Side-chain replacements in an antibody Fv directed at ribosomal protein L29

The starting design is an antibody Fv that sits mainly against a helix near the C-terminus of its target, the 50S ribosomal protein L29 of Enterococcus. All structures and binding outcomes described here come from computation rather than experiment.

Target sequence: MSYTPKQEILIRELATEKIQDLQHLLHDKRGSLSDRQRETSNRDLKDYQELLYQNRLNLYTEKR

Starting design: VH: EVQLVQSGAEVKKPGESLKISCKGSGYDFTSLLLGWVRQMPGKGLEWMGYIYPKNSKTRYSEKFKVQVTISADKSISTAYLQWSSLKASDTAMYYCARDGPYIVSPGTLAVWGQGTLVTVSS VL: DIVMTQTPLSLSVTPGQPASISCRSSQSVLDSEGLQWLHWYLQKPGQSPQLLIYEGSNRFSGVPDRFSGSGSGTDFTLKISRVEAEDVGVYYCMQSLQVPATFGQGTKVEIK

Here is the predicted structure of the unmutated complex.
Amino acid sequence: MSYTPKQEILIRELATEKIQDLQHLLHDKRGSLSDRQRETSNRDLKDYQELLYQNRLNLYTEKR
Amino acid sequence: EVQLVQSGAEVKKPGESLKISCKGSGYDFTSLLLGWVRQMPGKGLEWMGYIYPKNSKTRYSEKFKVQVTISADKSISTAYLQWSSLKASDTAMYYCARDGPYIVSPGTLAVWGQGTLVTVSS
Amino acid sequence: DIVMTQTPLSLSVTPGQPASISCRSSQSVLDSEGLQWLHWYLQKPGQSPQLLIYEGSNRFSGVPDRFSGSGSGTDFTLKISRVEAEDVGVYYCMQSLQVPATFGQGTKVEIK
Repeated sequence: MSYTPKQEILIRELATEKIQDLQHLLHDKRGSLSDRQRETSNRDLKDYQELLYQNRLNLYTEKR
Repeated sequence: EVQLVQSGAEVKKPGESLKISCKGSGYDFTSLLLGWVRQMPGKGLEWMGYIYPKNSKTRYSEKFKVQVTISADKSISTAYLQWSSLKASDTAMYYCARDGPYIVSPGTLAVWGQGTLVTVSS
Repeated sequence: DIVMTQTPLSLSVTPGQPASISCRSSQSVLDSEGLQWLHWYLQKPGQSPQLLIYEGSNRFSGVPDRFSGSGSGTDFTLKISRVEAEDVGVYYCMQSLQVPATFGQGTKVEIK
């Protein structure tokens, strides 16, 4: 299943916001994250970065 | 930790076939573009193409599109560059390179292999 | 194809002095979200290229802060605030916005 170009842009915007939130959590607000919370947040960060990477491939280089 | 290890130097004659390899380790091989770059002796860098190992999709510079084939074997985290019939003008250093996992613009060649020197002469 | 033009092609610098390299693209490498698909690489003598700056101005992991990138659209600059002996090599800009990705011709940096 593929999304429309407009939906792909919305996904990019949401993923970007989530990445920023996770980066703040991991770097600015953390002396108190547990090891498990840190691991989960890092994994989520990676997943959103991969989503944004794939979204950009679809919009700019891979559509042809 | 993250490494791209390329196959060794090759000395070939015109008309011979060749397949060189680039093995990735220390990351999820399928998750990032892997590109190939040519550098002719004494010259600059030339982008040849990439493969997205997740789906095997390839894109080529038009200059190289009929000259080489880019492929990958996900089961051994290895990408390939191959020629069916080498020419003397194929003499060059060939690099593989992959994107960084936290760099979100595709095609940002962040990690490079050590290069494979291919010499084609009579 | 997007043509990347570097100036100068060769640069000889006294140690400790600044250096500046220009890269101009024939088309904008800025996307609609403000992201610049322009990257800088250094190839030291006898080595593979290494990424220095990605997306116009971001330093890659392990790159000293004396390296900075700036510019927008079609005009980009790499600056080295204080050139050191280990900075010798050929610097390339590259765009990845359009296939084929394209490199500049390279700028050779030497120490006087």

Numbering is sequential along each chain and follows no antibody scheme; binder residues are marked heavy or light. Heavy Leu32, Leu33, Asp99 and Pro106 gather around target Tyr53, with heavy Asp99 and the backbone of heavy Leu33 hydrogen bonding to it. CDR-H2 lies along target Gln54 to Glu62. The light chain covers target Arg56 and Tyr60, and light Glu33 forms a salt bridge with target Arg12.

1. Heavy p.Tyr102Met replaces a CDR-H3 ring resting on target Gln49, and light p.Ser96Asp a CDR-L3 residue with no stable contact. When both are introduced, the predicted complex is weaker, and the starting design remains the running best. The variant cannot be placed reliably on the target, so contacts offer no explanation.

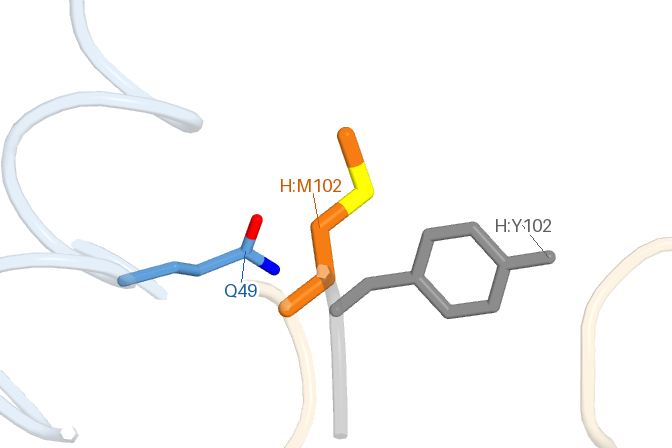
Heavy p.Tyr102Met beside target Gln49, with the old side chain in gray, the new in orange and the target in blue. Throughout, dashed lines are the polar contacts of just the one model drawn; a bond that most other predictions lack is treated as absent in the text.

2. Heavy p.Arg59Glu reverses the charge of a CDR-H2 residue hydrogen bonded to the backbone of target Thr61, while heavy p.Ser105Gln lengthens one that grazes target Arg56. The variant's predicted affinity roughly matches the running best, and it is set aside. The glutamate only brushes target Arg64, and the glutamine target Tyr53 and Arg56. Gains elsewhere, including heavy Leu33 against target Tyr60, may offset the lost bond.

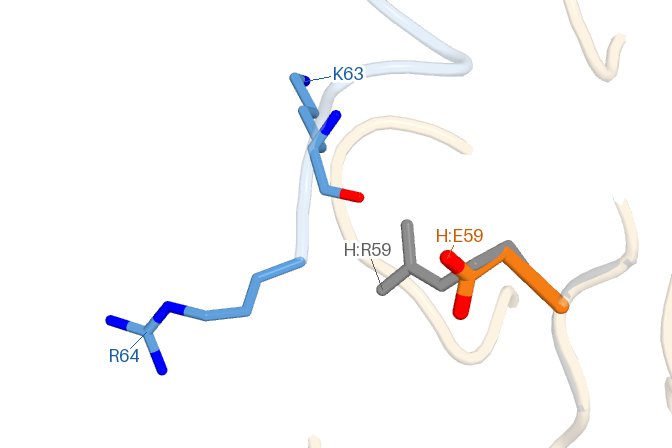
Heavy p.Arg59Glu near target Lys63 and Arg64, with the old binder superposed on the new pose.

3. Heavy p.Tyr52His alters a CDR-H2 residue that hydrogen bonds to target Gln54 and lies against both it and Leu57. Once it is made, the binder is expected to grip more tightly, and it becomes the running best. Histidine keeps the contact with target Leu57, the backbone of heavy Ser31 bonds to target Gln54, and heavy Tyr50 meets target Thr61. The smaller ring probably lets neighbouring residues settle against the helix.

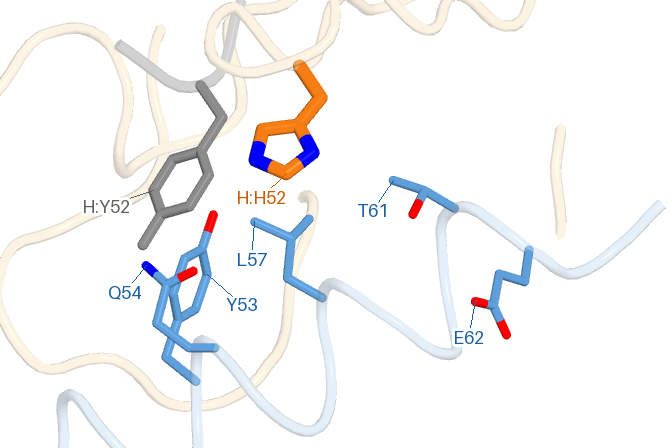
Heavy p.Tyr52His among target Tyr53, Gln54, Leu57, Thr61 and Glu62.

4. Heavy p.Leu32Val shortens a CDR-H1 side chain lying on target Tyr53, and light p.Gln36Asn one in CDR-L1 with no persistent contact. When they are introduced, the modelled complex is tighter, and both are carried forward. Valine still meets target Tyr53, asparagine stays off the target, and heavy Tyr102 now reaches target Glu50. A small adjustment of the loops is plausible, though neither replacement can be credited alone.

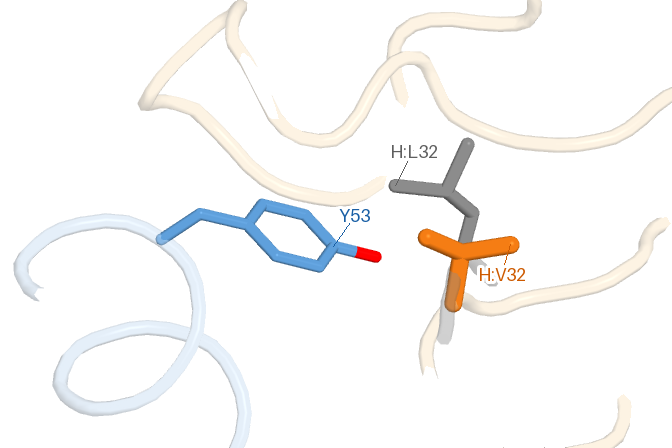
Heavy p.Leu32Val beside target Tyr53.

5. Heavy p.Ser31Tyr enlarges a CDR-H1 residue whose backbone bonds to target Gln54, and heavy p.Ile103Val trims one that skims target Tyr53. The variant's computed affinity falls below the running best, and it is discarded. Tyrosine keeps the bond and leans on target Glu50, while valine remains marginal. Heavy Tyr102 loses target Glu50 and heavy His52 loses target Thr61, suggesting that the new ring may displace existing contacts, although its effect is not isolated.

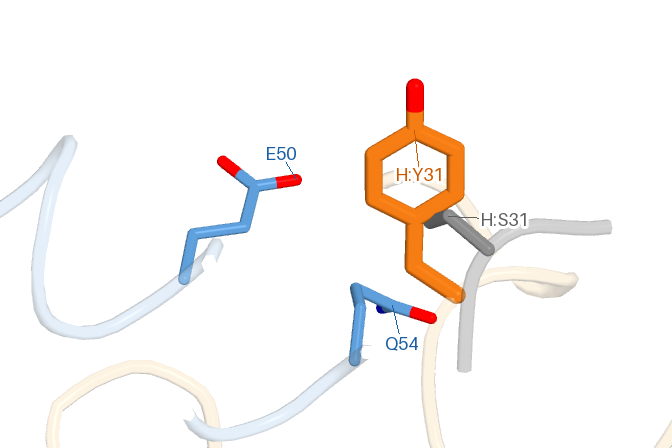
Heavy p.Ser31Tyr with target Glu50 and Gln54.

6. Heavy p.Gly100Asn adds a side chain where CDR-H3 grazes target Tyr53, and light p.Trp37Tyr reduces a framework ring resting on target Tyr60. Once both are made, the binder is predicted to grip more tightly, and it becomes the running best. Asparagine has no lasting contact and tyrosine only brushes target Arg56, but heavy Pro101 now lies on target Tyr53. The benefit seems indirect, perhaps a reseating of CDR-H3, and could stem from either replacement.

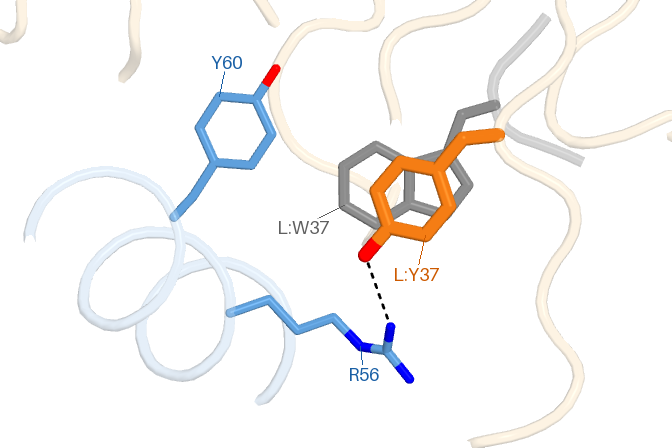
Light p.Trp37Tyr with target Arg56 and Tyr60.

7. Heavy p.Tyr102His changes the ring spanning target Lys46, Gln49 and Glu50, and light p.Val99Tyr a CDR-L3 residue against target Tyr60. When they are introduced, the predicted complex is about as tight, and neither is kept. Histidine retains target Lys46 and Gln49, while the new tyrosine merely skims target Arg64. The surrendered contacts appear to contribute little.

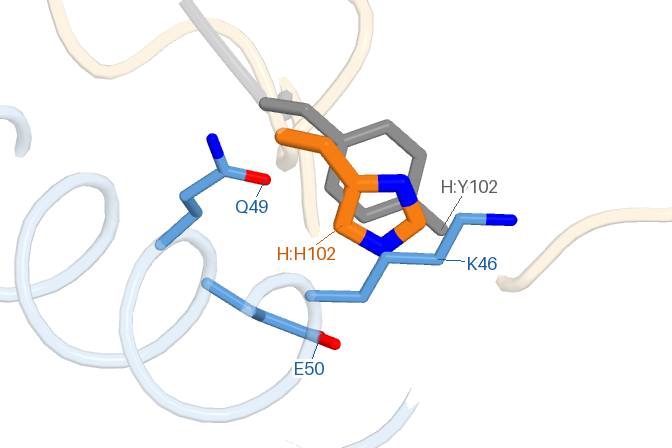
Heavy p.Tyr102His beside target Lys46, Gln49 and Glu50.

8. Heavy p.Tyr50Asp removes a CDR-H2 ring from target Tyr60 and Thr61, and heavy p.Pro101Ile replaces the proline on target Tyr53. The variant's predicted affinity decreases, so the running best stands. Isoleucine reaches target Glu50 and Tyr53, but aspartate makes no stable contact. Target Tyr60 gains heavy Arg59 as a partner while losing light Val99. Exchanging aromatic packing for a short, charged group is the likelier cost.

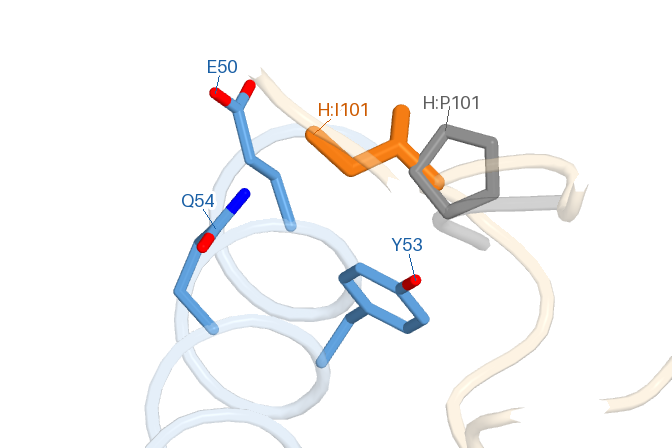
Heavy p.Pro101Ile with target Glu50, Tyr53 and Gln54.

9. Heavy p.Pro101Ile, again replacing the proline on target Tyr53, is paired with heavy p.Ser31Arg, where the backbone bonds to target Gln54. Once both are made, the expected grip is about that of the running best, which is retained. Arginine keeps the bond, lies along target Gln54 and forms a salt bridge with target Glu50; isoleucine meets target Glu50 and Tyr53. The cost of desolvating the charges may cancel their attraction. Tolerance of isoleucine here points to heavy Asp50 as the liability in trial 8.

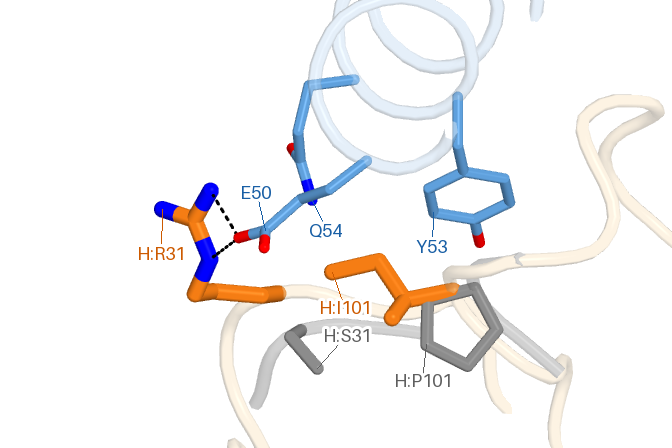
Heavy p.Ser31Arg and p.Pro101Ile with target Glu50, Tyr53 and Gln54.

10. Light p.Leu35Asp places an acid in CDR-L1 where leucine grazes target Arg56. When it is introduced, the modelled complex is essentially no tighter or weaker, and leucine stays. Aspartate does form a salt bridge with target Arg56, but light Asp31 and Glu33 already pair with that arginine in the running best, so another acid is probably redundant.

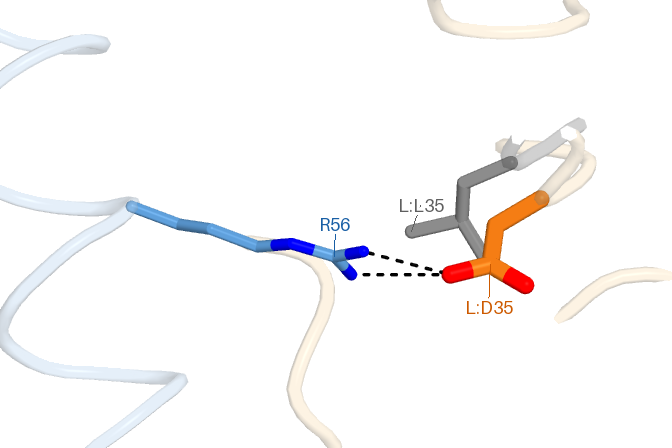
Light p.Leu35Asp beside target Arg56.

11. Heavy p.His52Asn replaces the ring lying on target Leu57 and Thr61. The variant's computed affinity is level with the running best, which keeps histidine. Asparagine holds only target Thr61, while heavy Lys54 gains a hydrogen bond to target Gln54. Together with trial 3, this suggests that a compact polar residue suits the position and that a ring is unnecessary.

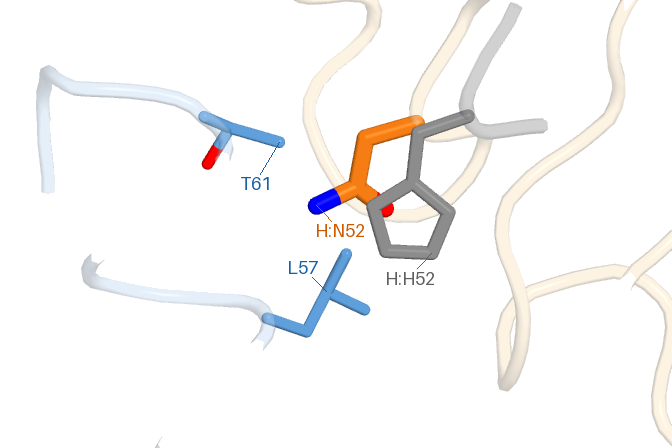
Heavy p.His52Asn with target Leu57 and Thr61.

12. Heavy p.Val32Gly removes a side chain from target Tyr53, and heavy p.Tyr102His alters the ring on target Lys46, Gln49 and Glu50. Once they are made, the binder is predicted to grip about as tightly, and neither is adopted. Glycine only skims target Tyr53 and Leu57, and histidine again gives up target Glu50. The other residues surrounding target Tyr53 presumably suffice.

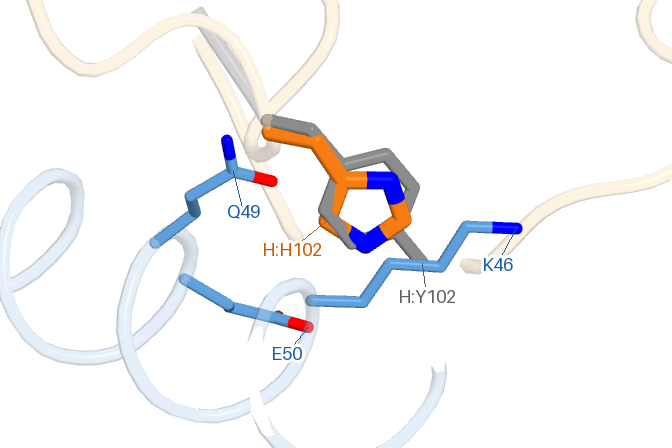
Heavy p.Tyr102His with target Lys46, Gln49 and Glu50.

13. Heavy p.Val32Ala leaves a methyl group where valine meets target Tyr53, again alongside heavy p.Tyr102His at target Lys46, Gln49 and Glu50. When both are introduced, predicted binding is little changed, and the running best stands. Alanine brushes target Tyr53, and histidine holds target Lys46 and Gln49. Close packing from heavy position 32 again appears dispensable.

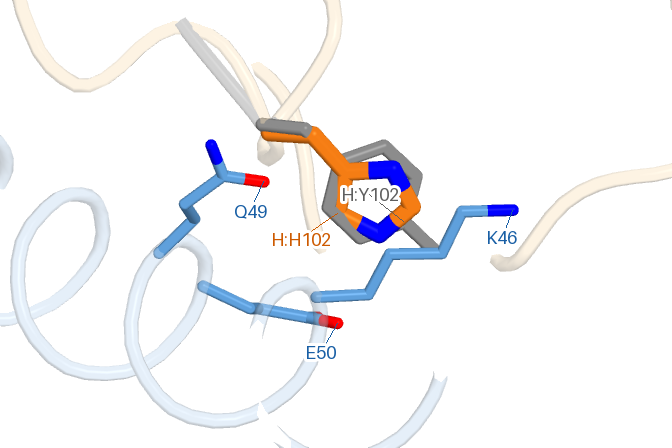
Heavy p.Tyr102His near target Lys46, Gln49 and Glu50.

14. Heavy p.Leu33Ile alters a residue that lies on target Leu57 and Tyr60 and bonds through its backbone to target Tyr53. Heavy p.Pro106Met replaces a CDR-H3 proline nested among target Tyr53, Arg56, Leu57 and Tyr60. The variant's predicted affinity drops far below the running best, and it is discarded. Isoleucine keeps only the backbone bond. Methionine meets the same residues as proline, but heavy Pro101 leaves target Tyr53 and light Ser96 loses its backbone bond to target Tyr60. Altered branching and added length may both disturb the centre of the interface.

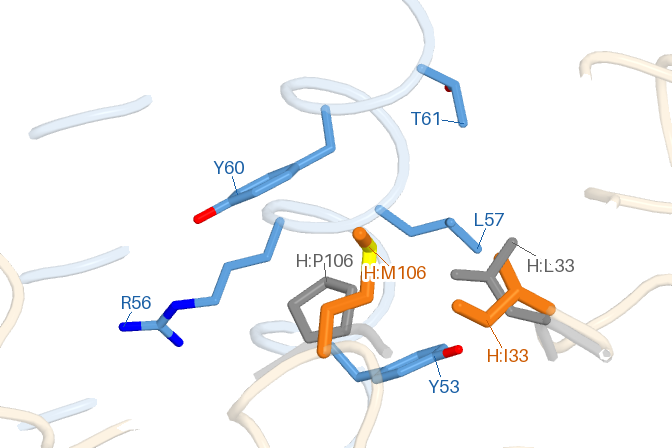
Heavy p.Pro106Met and p.Leu33Ile among target Tyr53, Arg56, Leu57, Tyr60 and Thr61.

15. Heavy p.Pro101Val changes only the proline resting on target Tyr53. Once it is made, the expected grip is much the same, and proline is retained. Valine contacts target Tyr53 and Glu50, while heavy Tyr102 loses the latter. This looks like an even exchange at a position that does not require proline's rigidity.

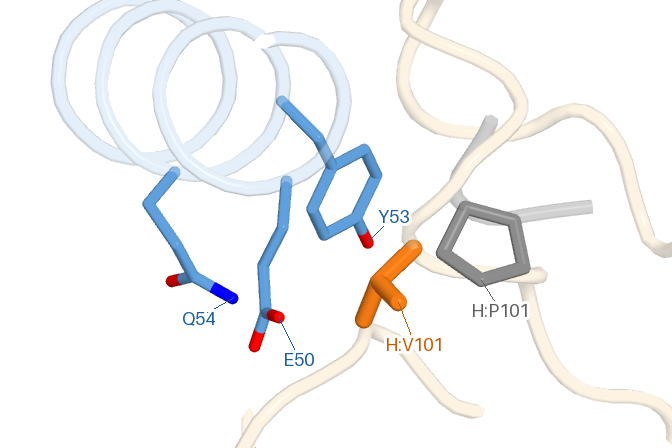
Heavy p.Pro101Val with target Glu50, Tyr53 and Gln54.

16. Heavy p.Tyr50Trp enlarges the ring on target Tyr60 and Thr61, and heavy p.Val104Thr puts a hydroxyl where valine meets target Gln49 and Leu52. When they are introduced, the modelled complex is about as tight, and neither is kept. Both preserve their packing, and threonine adds a hydrogen bond to target Arg56, which may merely replace one to water. Compared with trial 8, the result supports an aromatic residue at heavy position 50.

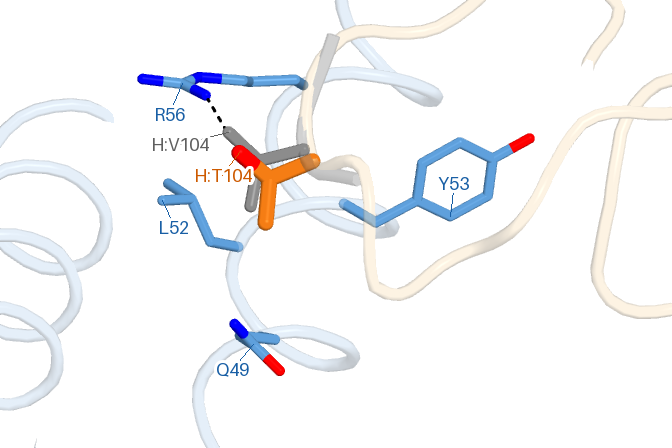
Heavy p.Val104Thr with target Gln49, Leu52, Tyr53 and Arg56.

17. Heavy p.Pro106Leu replaces the proline among target Tyr53, Arg56, Leu57 and Tyr60. The variant's computed affinity decreases, and the running best stands. Leucine reaches the same residues, but heavy Tyr50, Pro101 and Tyr102 lose target Thr61, Tyr53 and Gln49, respectively. Proline's compactness or backbone constraint probably keeps its neighbours seated, which also fits trial 14.

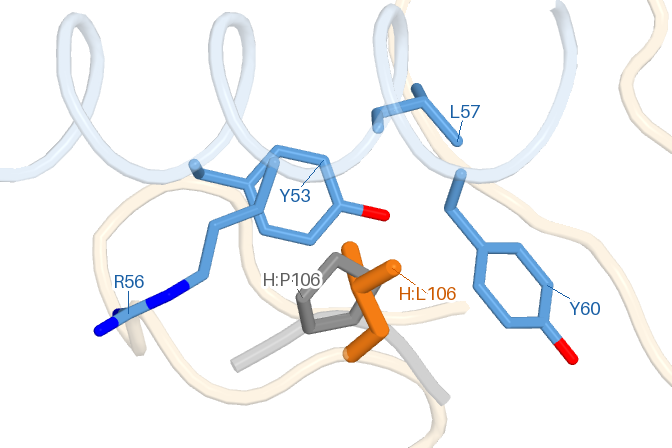
Heavy p.Pro106Leu among target Tyr53, Arg56, Leu57 and Tyr60.

18. Heavy p.Lys57Ala truncates a CDR-H2 lysine that now only grazes target Thr61 and Glu62. Once it is made, the binder is predicted to grip about as tightly, and lysine stays. Alanine still brushes target Thr61, suggesting that the lysine's charge adds little despite the nearby glutamate.

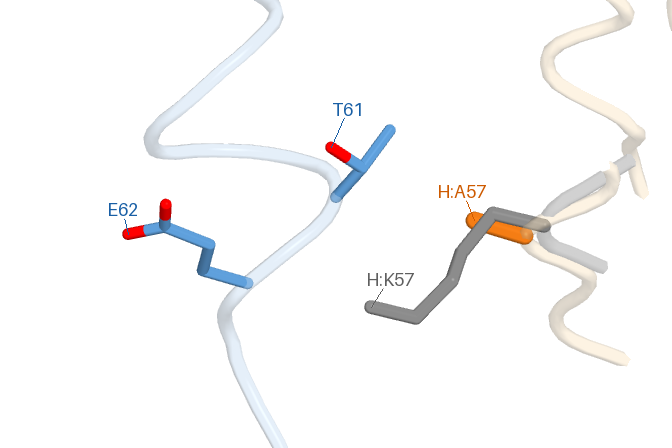
Heavy p.Lys57Ala beside target Thr61 and Glu62.

The best design overall is that of trial 6, which carries heavy p.Leu32Val, p.Tyr52His and p.Gly100Asn with light p.Gln36Asn and p.Trp37Tyr. Its predicted binding is far better than that of the starting design, and its interface is modelled with moderate confidence.

Final design: VH: EVQLVQSGAEVKKPGESLKISCKGSGYDFTSVLLGWVRQMPGKGLEWMGYIHPKNSKTRYSEKFKVQVTISADKSISTAYLQWSSLKASDTAMYYCARDNPYIVSPGTLAVWGQGTLVTVSS VL: DIVMTQTPLSLSVTPGQPASISCRSSQSVLDSEGLNYLHWYLQKPGQSPQLLIYEGSNRFSGVPDRFSGSGSGTDFTLKISRVEAEDVGVYYCMQSLQVPATFGQGTKVEIK

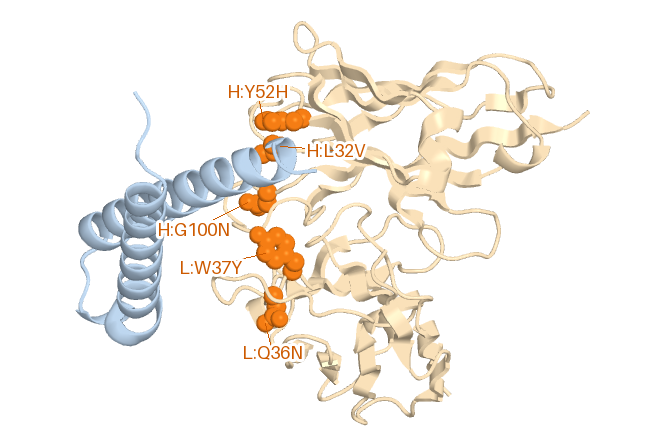
The final complex, with the target in pale blue, the binder in pale orange and side chains that differ from the start as orange spheres.

The predictions favor a binder that fits closely around target Tyr53, Arg56, Leu57 and Tyr60. Proline at heavy 106 has the most direct support, while leucine at heavy 33 and an aromatic ring at heavy 50 are supported by paired replacements. Heavy Asp99 bonds to target Tyr53, light Asp31 and Glu33 pair with target Arg56, and light Glu33 also reaches target Arg12, although none of these acids is varied. Heavy 52 is better served by histidine or asparagine than by tyrosine. Heavy Val32 with light Asn36, and heavy Asn100 with light Tyr37, are favored as pairs.

Heavy 32, 57 and 101 tolerate the small or aliphatic residues tried, and heavy 102 accepts histidine. Extra salt bridges to target Glu50 or Arg56 bring no evident gain. The predictions argue against longer side chains at heavy 106, especially methionine combined with heavy Ile33, and probably against aspartate at heavy 50. They also disfavor heavy Tyr31 with heavy Val103, and heavy Met102 with light Asp96. On this helix, the computed gains seem to come more from seating the central residues well than from adding contacts around them.